Student: How does a binder cover exposed hydrophobic side chains when charged and polar groups sit right beside them? That is the problem posed by this site on a bacteriocin immunity protein from Leuconostoc, and the starting point is a 93-residue minibinder.

Target sequence: MEKEQLLAALMAFKDGEINEQQIVDHACISIKENVNANKVQKEVVRDLRGLLIKQTLSENGLLLWRQLENPDISIPGRFFLGL

Starting binder: SLSEKELQKILEEAIKKIDKLIDKYGDKIFKIFKKQIKKLKKKKVSKEYLKLILKAMAEELFDEHEKEGGKKASKMYMPLKSILFKVLEILDQ

The predicted pose of the binder on its target:
């Protein structure tokens, strides 16, 4: 995802849990400080994934995670297909 | 299509296999995955939601394996990957 698209998606995030907002806010700061956008995107995906595995990810957190997940990277084809 | 009864059996078998890995290696990630799979089984979550969580678990495991590296990590993590992939394969039928 391009830097500008990523920042726009992160800044649009609302109505999630406090820990989710902290993840997003940290990511926005990192992008504005010129951290590589692909690295920031991967870190947000990983952090939200941890909440998803624990079954504590909010609906808006899940929507953000699905938006940021990279669907083009084929992991041995059996589980890459989305909902 | 996979019945709820068949799905419950598949998840129970996966939990038993993970239990054996916990007995052998004691790794925290195995305990976390077992706990979460048990919750998903008890809640009787949709097949779609189950696939989503299992895919997330597989991604987490790939990252953990890459971080550790080496033969010891492969011996420990490959069986858990196999368990997750098998369940995902069955869900895709």
């Amino acid at each position: 995802m391009e830097k500008e698209q990523l920042l726009a998606a992160l800044m649009a995030f609302k109505d999630g849990e406090i820990n989710e907002q902290q993840i997003v806010d940290h990511a926005c700061i990192s992008i504005k400080e010129n951290v590589n956008a692909n690295k920031v995107q991967k870190e947000v995906v990983r952090d939200l994934r941890g909440l998803l595995i624990k079954q504590t990810l909010s609906e808006n957190g899940l929507l953000l995670w699905r938006q940021l997940e990279n669907p083009d990277i084929s992991i041995p084809g059996r589980f890459f297909l989305g909902l | 299509s996979l019945s709820e009864k068949e799905l419950q059996k598949i998840l129970e078998e996966a939990i038993k296999k993970i239990d054996k890995l916990i007995d052998k290696y004691g790794d925290k990630i195995f305990k976390i995955f077992k706990k979460q799979i048990k919750k998903l089984k008890k809640k009787k979550v949709s097949k779609e939601y189950l696939k989503l969580i299992l895919k997330a678990m597989a991604e987490e495991l790939f990252d953990e394996h890459e971080k550790e590296g080496g033969k010891k990590a492969s011996k420990m993590y490959m069986p858990l990957k196999s368990i997750l992939f098998k369940v995902l394969e069955i869900l895709d039928q």

Tutor: Burying a hydrocarbon surface generally helps, while burying a polar group without a partner costs energy. The target offers L52, I53, L62 and W65 on helices, alongside charged residues such as R49, with Q55 in a loop. Every structure and binding effect here is computed, and none is measured.

Student: With the starting design as the current lead, are L40A and K55F worth making? In the binder, L40 on helix 2 rests against target Q55, and K55 on helix 3 just grazes target F80.

Tutor: Probably not; binding is predicted to fall sharply. F55 reaches target W65, E69, P71 and I73, but A40 hardly meets Q55, and the binder shifts. The shortened leucine may leave the loop poorly supported, or the new ring may pull the binder out of position. The pair cannot separate these explanations.

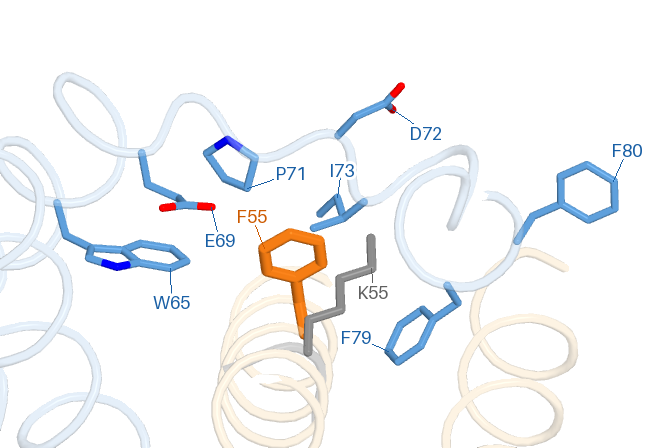
Binder edit K55F near target W65, E69, P71 and I73, with the old side chain gray, the new one orange and target residues blue. The close-ups each come from a single predicted structure, whose polar contacts are dashed; some don't hold up in repeat predictions, and the text doesn't count them.

Student: Is D92M favourable or unfavourable? Binder D92, on helix 4, has no lasting contact with the target.

Tutor: Neither; it looks neutral in the prediction. M92 finds no steady partner either, which probably explains the indifference, although the pose moves.

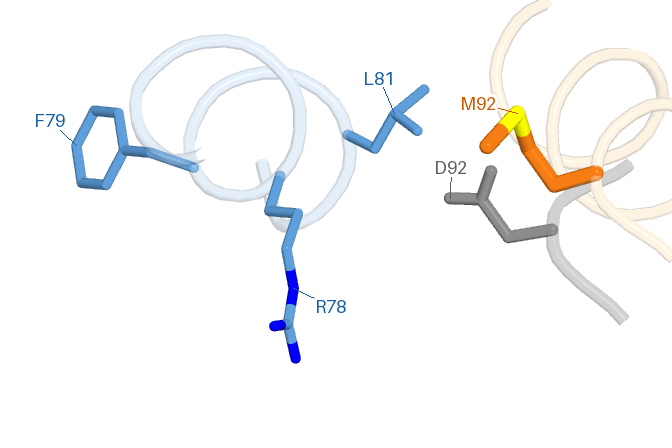
Binder edit D92M, with target R78, F79 and L81.

Student: Would swapping the current lead for L52R be an improvement? The binder's L52, on helix 3, lies against target L62 and W65.

Tutor: No, a large predicted setback. The candidate has no reliable docking arrangement, so its contacts cannot be read. Plausibly, this hydrophobic patch cannot repay the cost of stripping water from arginine.

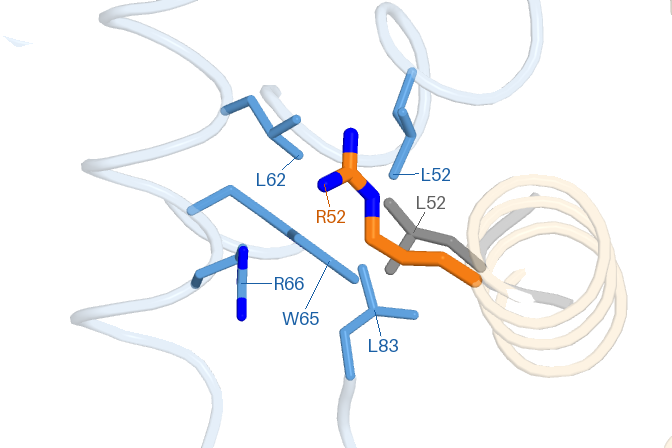
Binder edit L52R laid onto the earlier pose, by target L52, L62, W65 and R66.

Student: How would you categorise A56T? Binder A56, on helix 3, nestles among target R49, L52 and I53.

Tutor: Strongly affinity-reducing, by prediction, and no convincing complex emerges. Threonine branches close to the backbone and brings a hydroxyl, so it probably crowds a space that suits a methyl group. It also favors helices less than alanine does.

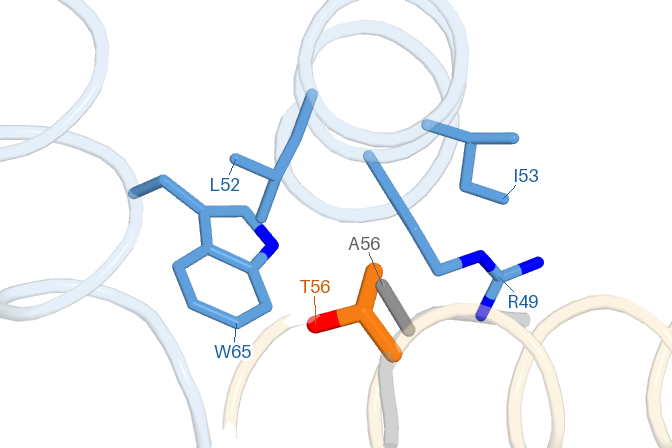
Binder edit A56T laid onto the earlier pose, among target R49, L52, I53 and W65.

Student: Classify F33Y with E60M. Binder F33 on helix 2 and E60 on helix 3 both touch target I53, and E60 forms a salt bridge with target R49.

Tutor: Predicted to reduce affinity greatly, leaving the binder's placement uncertain. Methionine cannot form that salt bridge, and tyrosine adds a hydroxyl near a hydrophobic partner. Either could be responsible.

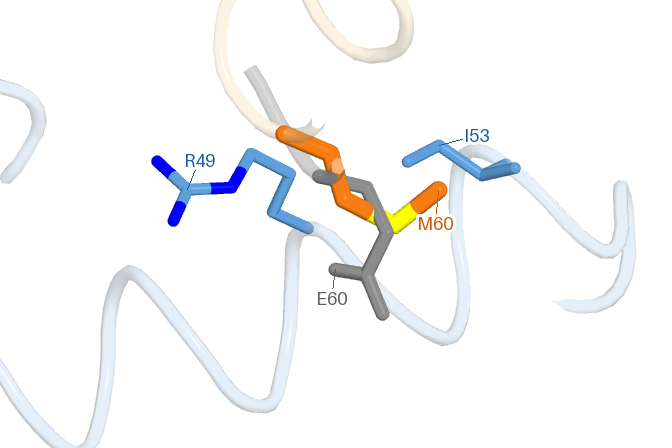
Binder edit E60M, with target R49 and I53.

Student: Is F62M worth it? Binder F62 is on helix 3 but makes no consistent target contact.

Tutor: Not for binding; no change is expected. The pose shifts and M62 brushes target L81, apparently too lightly to matter.

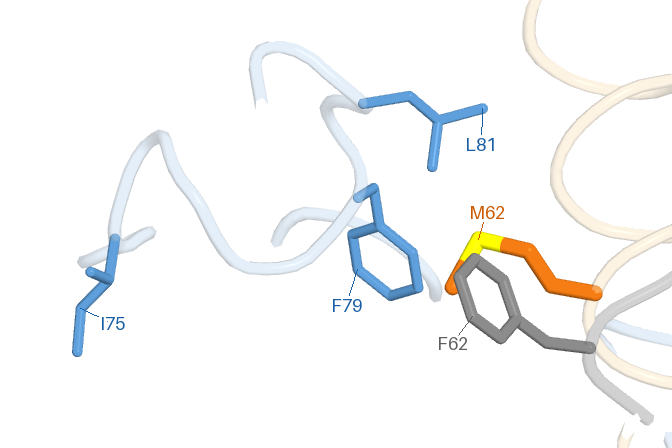
Binder edit F62M, with target I75, F79 and L81.

Student: Is E59K with E60K favourable or unfavourable? Both binder glutamates sit on helix 3. E59 leans on target R49, while E60 pairs with its charge and touches target I53.

Tutor: Very unfavourable in the prediction, with no dependable bound structure. Replacing acids with lysines beside an arginine probably turns attraction into repulsion, though each edit's share is unknown.

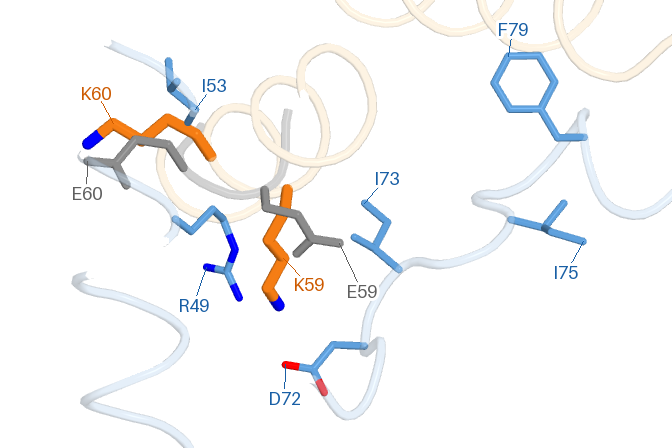
Binder edits E59K and E60K, with target R49, I53, D72 and I73.

Student: Would E60K with D63E improve on the current lead? Binder E60 and D63, about a helical turn apart, both form salt bridges to target R49, and E60 also meets target I53.

Tutor: No, a major setback is predicted. E63 keeps its salt bridge and K60 still touches I53, but position 60 no longer pairs with R49. The binder moves, and its L52 leaves target W65. Charge reversal is the likelier cause, although the longer acid at 63 could contribute.

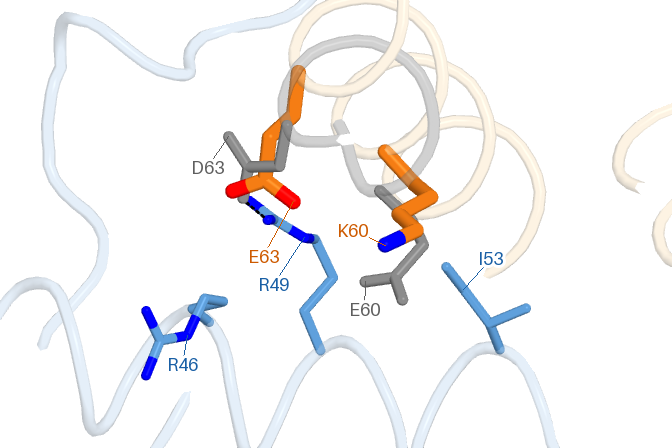
Binder edits E60K and D63E, with target R46, R49 and I53.

Student: Categorise F33S, which replaces the binder ring lying against target I53.

Tutor: Affinity-reducing, according to the prediction. S33 makes no steady contact. In the shifted pose, binder Y49 reaches target L52, but binder Q36 loses its contact with target K54 and its hydrogen bonds to Q55. The ring may therefore both cover I53 and hold helix 2 against the loop.

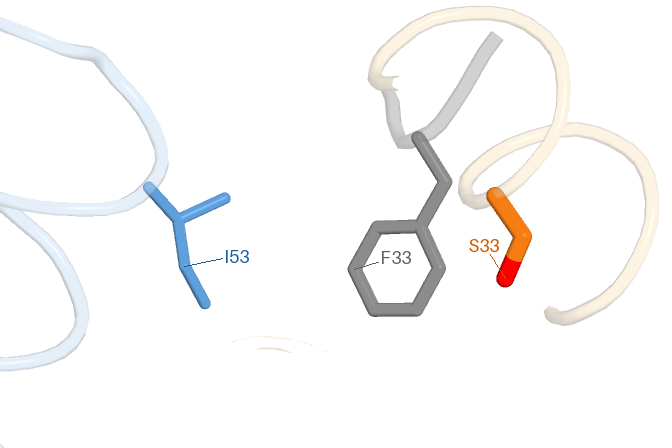
Binder edit F33S, beside target I53.

Student: How does F62M with L88Y classify? Neither binder F62 nor L88, on helix 4, regularly touches the target.

Tutor: Neutral, as modelled. M62 has no steady partner and Y88 only skims target I75. As the pose adjusts, binder Y49, A56 and F85 meet target L52, W65 and F80 respectively, while binder L52 loses W65. These new contacts bring no predicted net gain.

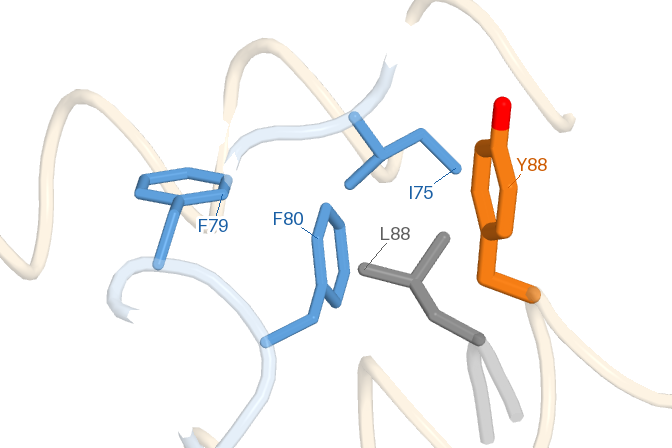
Binder edit L88Y, with target I75, F79 and F80.

Student: Is E60V with F62W worth trying? Binder E60 has its salt bridge to target R49 and its contact with I53, while binder F62 has no steady target partner.

Tutor: Probably not; a steep fall in binding is predicted, and no trustworthy pose results. Valine removes the charge, echoing the other candidates that lose E60, but the bulky tryptophan could also be disruptive.

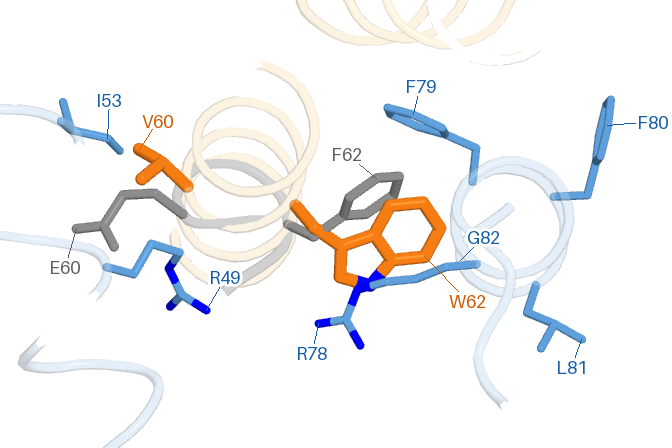
Binder edits E60V and F62W, with target R49, I53, F79 and L81.

Student: Is I53V with F62A favourable or unfavourable? The binder's I53, on helix 3, touches the target's L52, and binder F62 stays clear of the interface.

Tutor: Favourable, with a predicted gain that makes this the current lead. V53 keeps the contact with target L52, and A62 has no steady partner. The pose shifts, bringing binder Y49 against target L52 and L62. Smaller side chains may let helix 3 seat better, but neither edit can be credited alone.

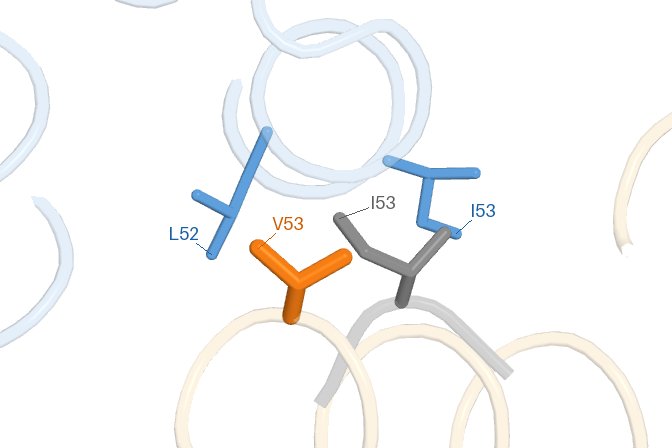
Binder edit I53V, with target L52 and I53.

Student: Would adding Q36N improve this lead? Binder Q36, on helix 2, touches target I53 and K54 and hydrogen-bonds to Q55, including through the backbone.

Tutor: Yes, a predicted improvement, and it becomes the current lead, carrying I53V and F62A along. N36 keeps the I53 contact and the backbone hydrogen bond to Q55 but gives up the rest. Binder K39 gains a hydrogen bond to the backbone of target K54, while binder Y49 and L52 lose target L62 and W65 respectively. The shorter amide may fit the loop more neatly, since a simple tally of contacts would not explain the gain.

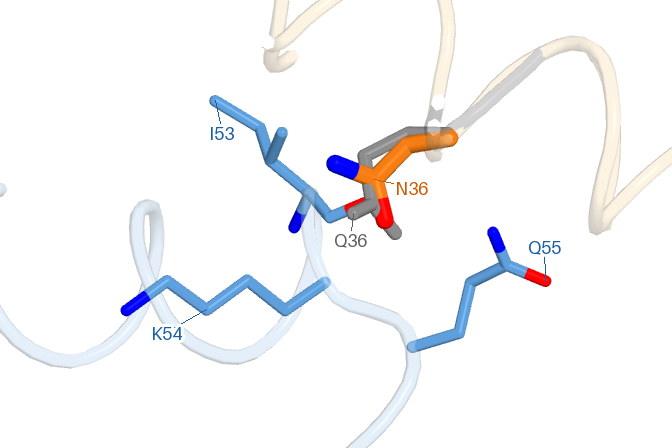
Binder edit Q36N, with the old binder laid onto the new pose beside target I53, K54 and Q55.

Student: Which category does F33W fall into? Binder F33 still rests on target I53.

Tutor: Affinity-reducing, the prediction says. W33 touches I53 too, but the binder shifts. Its K55 and A58 reach target I75 and F79, while its A56 leaves I53 and its K43 touches Q55 without the former hydrogen bond. With serine also faring worse, this position seems to need a particular size, and the larger ring may pry the surfaces apart.

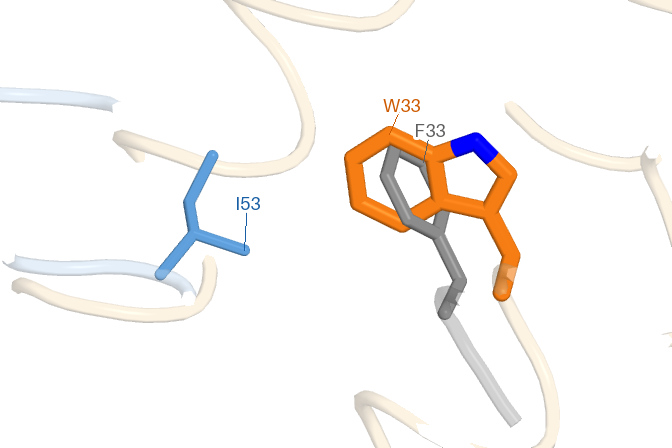
Binder edit F33W, with the old binder laid onto the new pose beside target I53.

Student: Classify E59A. Binder E59 lies along target R49 and close to the like charge of target E69.

Tutor: Predicted to be neutral, so the lead stands. A59 still touches R49, and a shift takes binder A56 off target I53. Relief from repulsion by E69 may offset the loss of negative charge near R49. Either way, this acid appears dispensable.

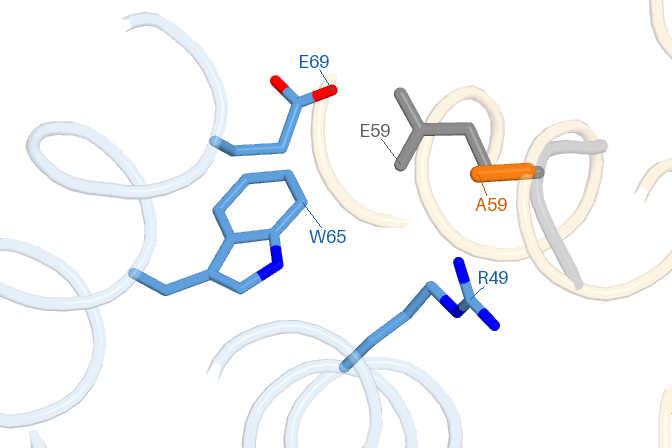
Binder edit E59A, with target R49, W65 and E69.

Student: Is A56Y with E60A worth it? Binder A56 sits against target R49, L52 and I53, and binder E60 touches I53 and makes its salt bridge to R49.

Tutor: Probably not; binding is predicted to drop heavily, with no credible docking. Tyrosine is likely too large where even threonine fares badly, and alanine removes the salt bridge. Either might be enough.

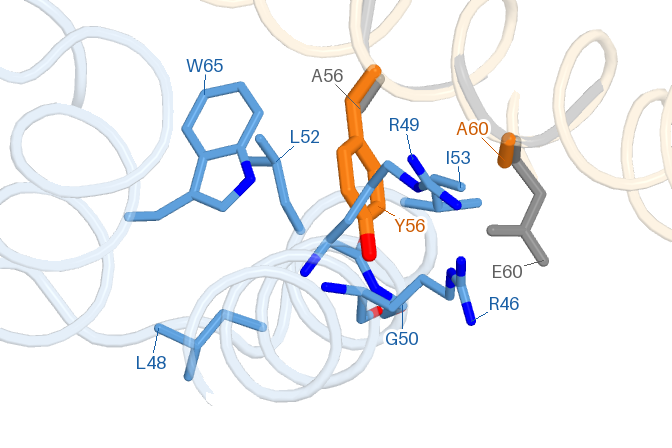
Binder edits A56Y and E60A laid onto the earlier pose, by target R49, L52, I53 and W65.

Student: Is Y77F favourable or unfavourable? Binder Y77, on helix 4, has no persistent target contact.

Tutor: Neither; the prediction looks neutral. F77 also stays away from the target, so the hydroxyl probably matters little there. The pose moves and binder K43 loses its hydrogen bond to target Q55, at no evident cost.

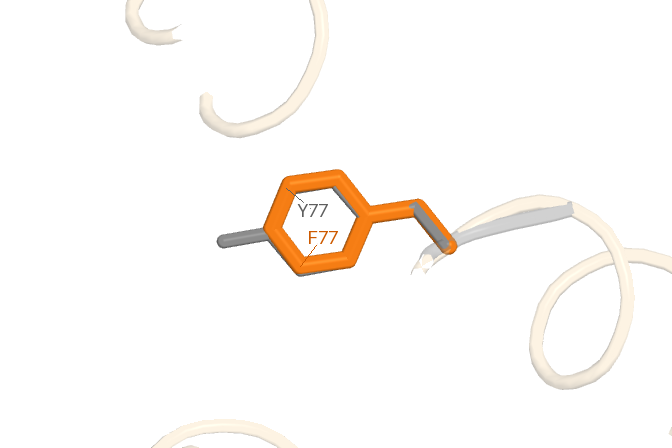
Binder edit Y77F, with the old binder laid onto the new pose and no target residue near enough to draw.

Student: Would K81S beat the current lead? Binder K81, also on helix 4, lacks a steady target partner.

Tutor: No, it is predicted to be a lateral change. After a shift, binder S81 and A62 touch target F79, binder F85 meets target I75, and binder E66 forms a salt bridge with target R78. The contacts do not explain why this brings no benefit.

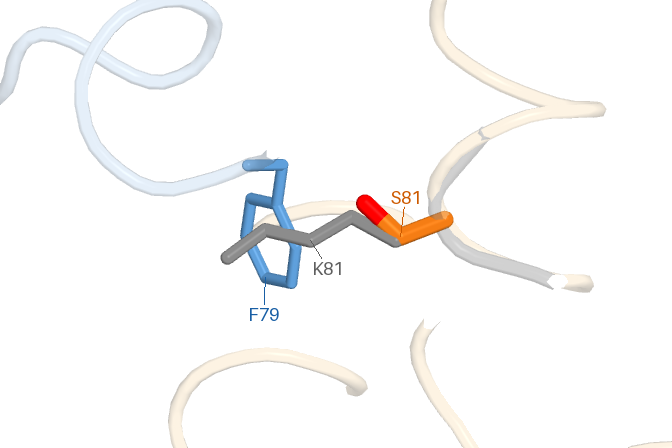
Binder edit K81S, with the old binder laid onto the new pose beside target F79.

Student: Categorise L52P. In the current lead, binder L52 lies against target L62.

Tutor: Affinity-reducing, as computed. P52 touches target R66 instead, and binder E59 meets target I73 in an altered pose. Proline, like arginine, gives up leucine's fit to the hydrophobic patch, and it may also distort helix 3.

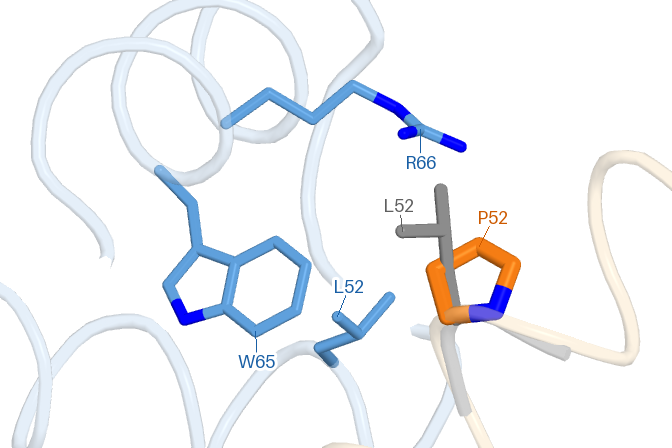
Binder edit L52P, with the old binder laid onto the new pose by target L52, W65 and R66.

Student: Which design comes out best overall?

Tutor: The one carrying Q36N, I53V and F62A. It is predicted to bind better than the start, and its modelled interface is confident.

Final binder: SLSEKELQKILEEAIKKIDKLIDKYGDKIFKIFKKNIKKLKKKKVSKEYLKLVLKAMAEELADEHEKEGGKKASKMYMPLKSILFKVLEILDQ

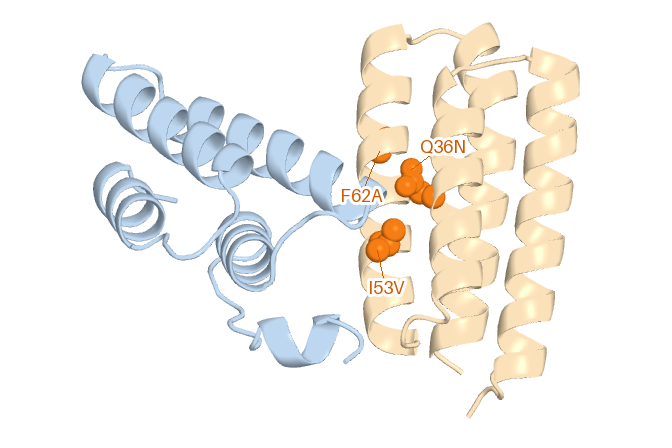
The final complex, with the target pale blue, the binder pale orange and side chains that differ from the start as orange spheres.

Student: So what does this target want from a binder?

Tutor: The predictions favor a close hydrophobic fit over target L52, I53 and L62. That means phenylalanine at binder position 33, leucine at 52 and a small alanine at 56, with binder Y49, V53 and M57 completing the surface. Valine at 53 is supported only together with alanine at 62.

For target R49, they favor acids at binder 60 and 63. Every candidate losing E60 fares far worse, though always with another edit present, and an acid at 63 is never removed. At the target's K54 and Q55 loop, they favor asparagine at binder 36, with K39 and K43 offering hydrogen bonds and L40 resting on Q55.

They argue against added bulk at binder 56, a much smaller or larger residue at 33, arginine or proline at 52, and positive charge facing R49. The edits on helix 4 leave predicted binding about the same even when they add contacts, so the predictions favor refining the fit of helices 2 and 3.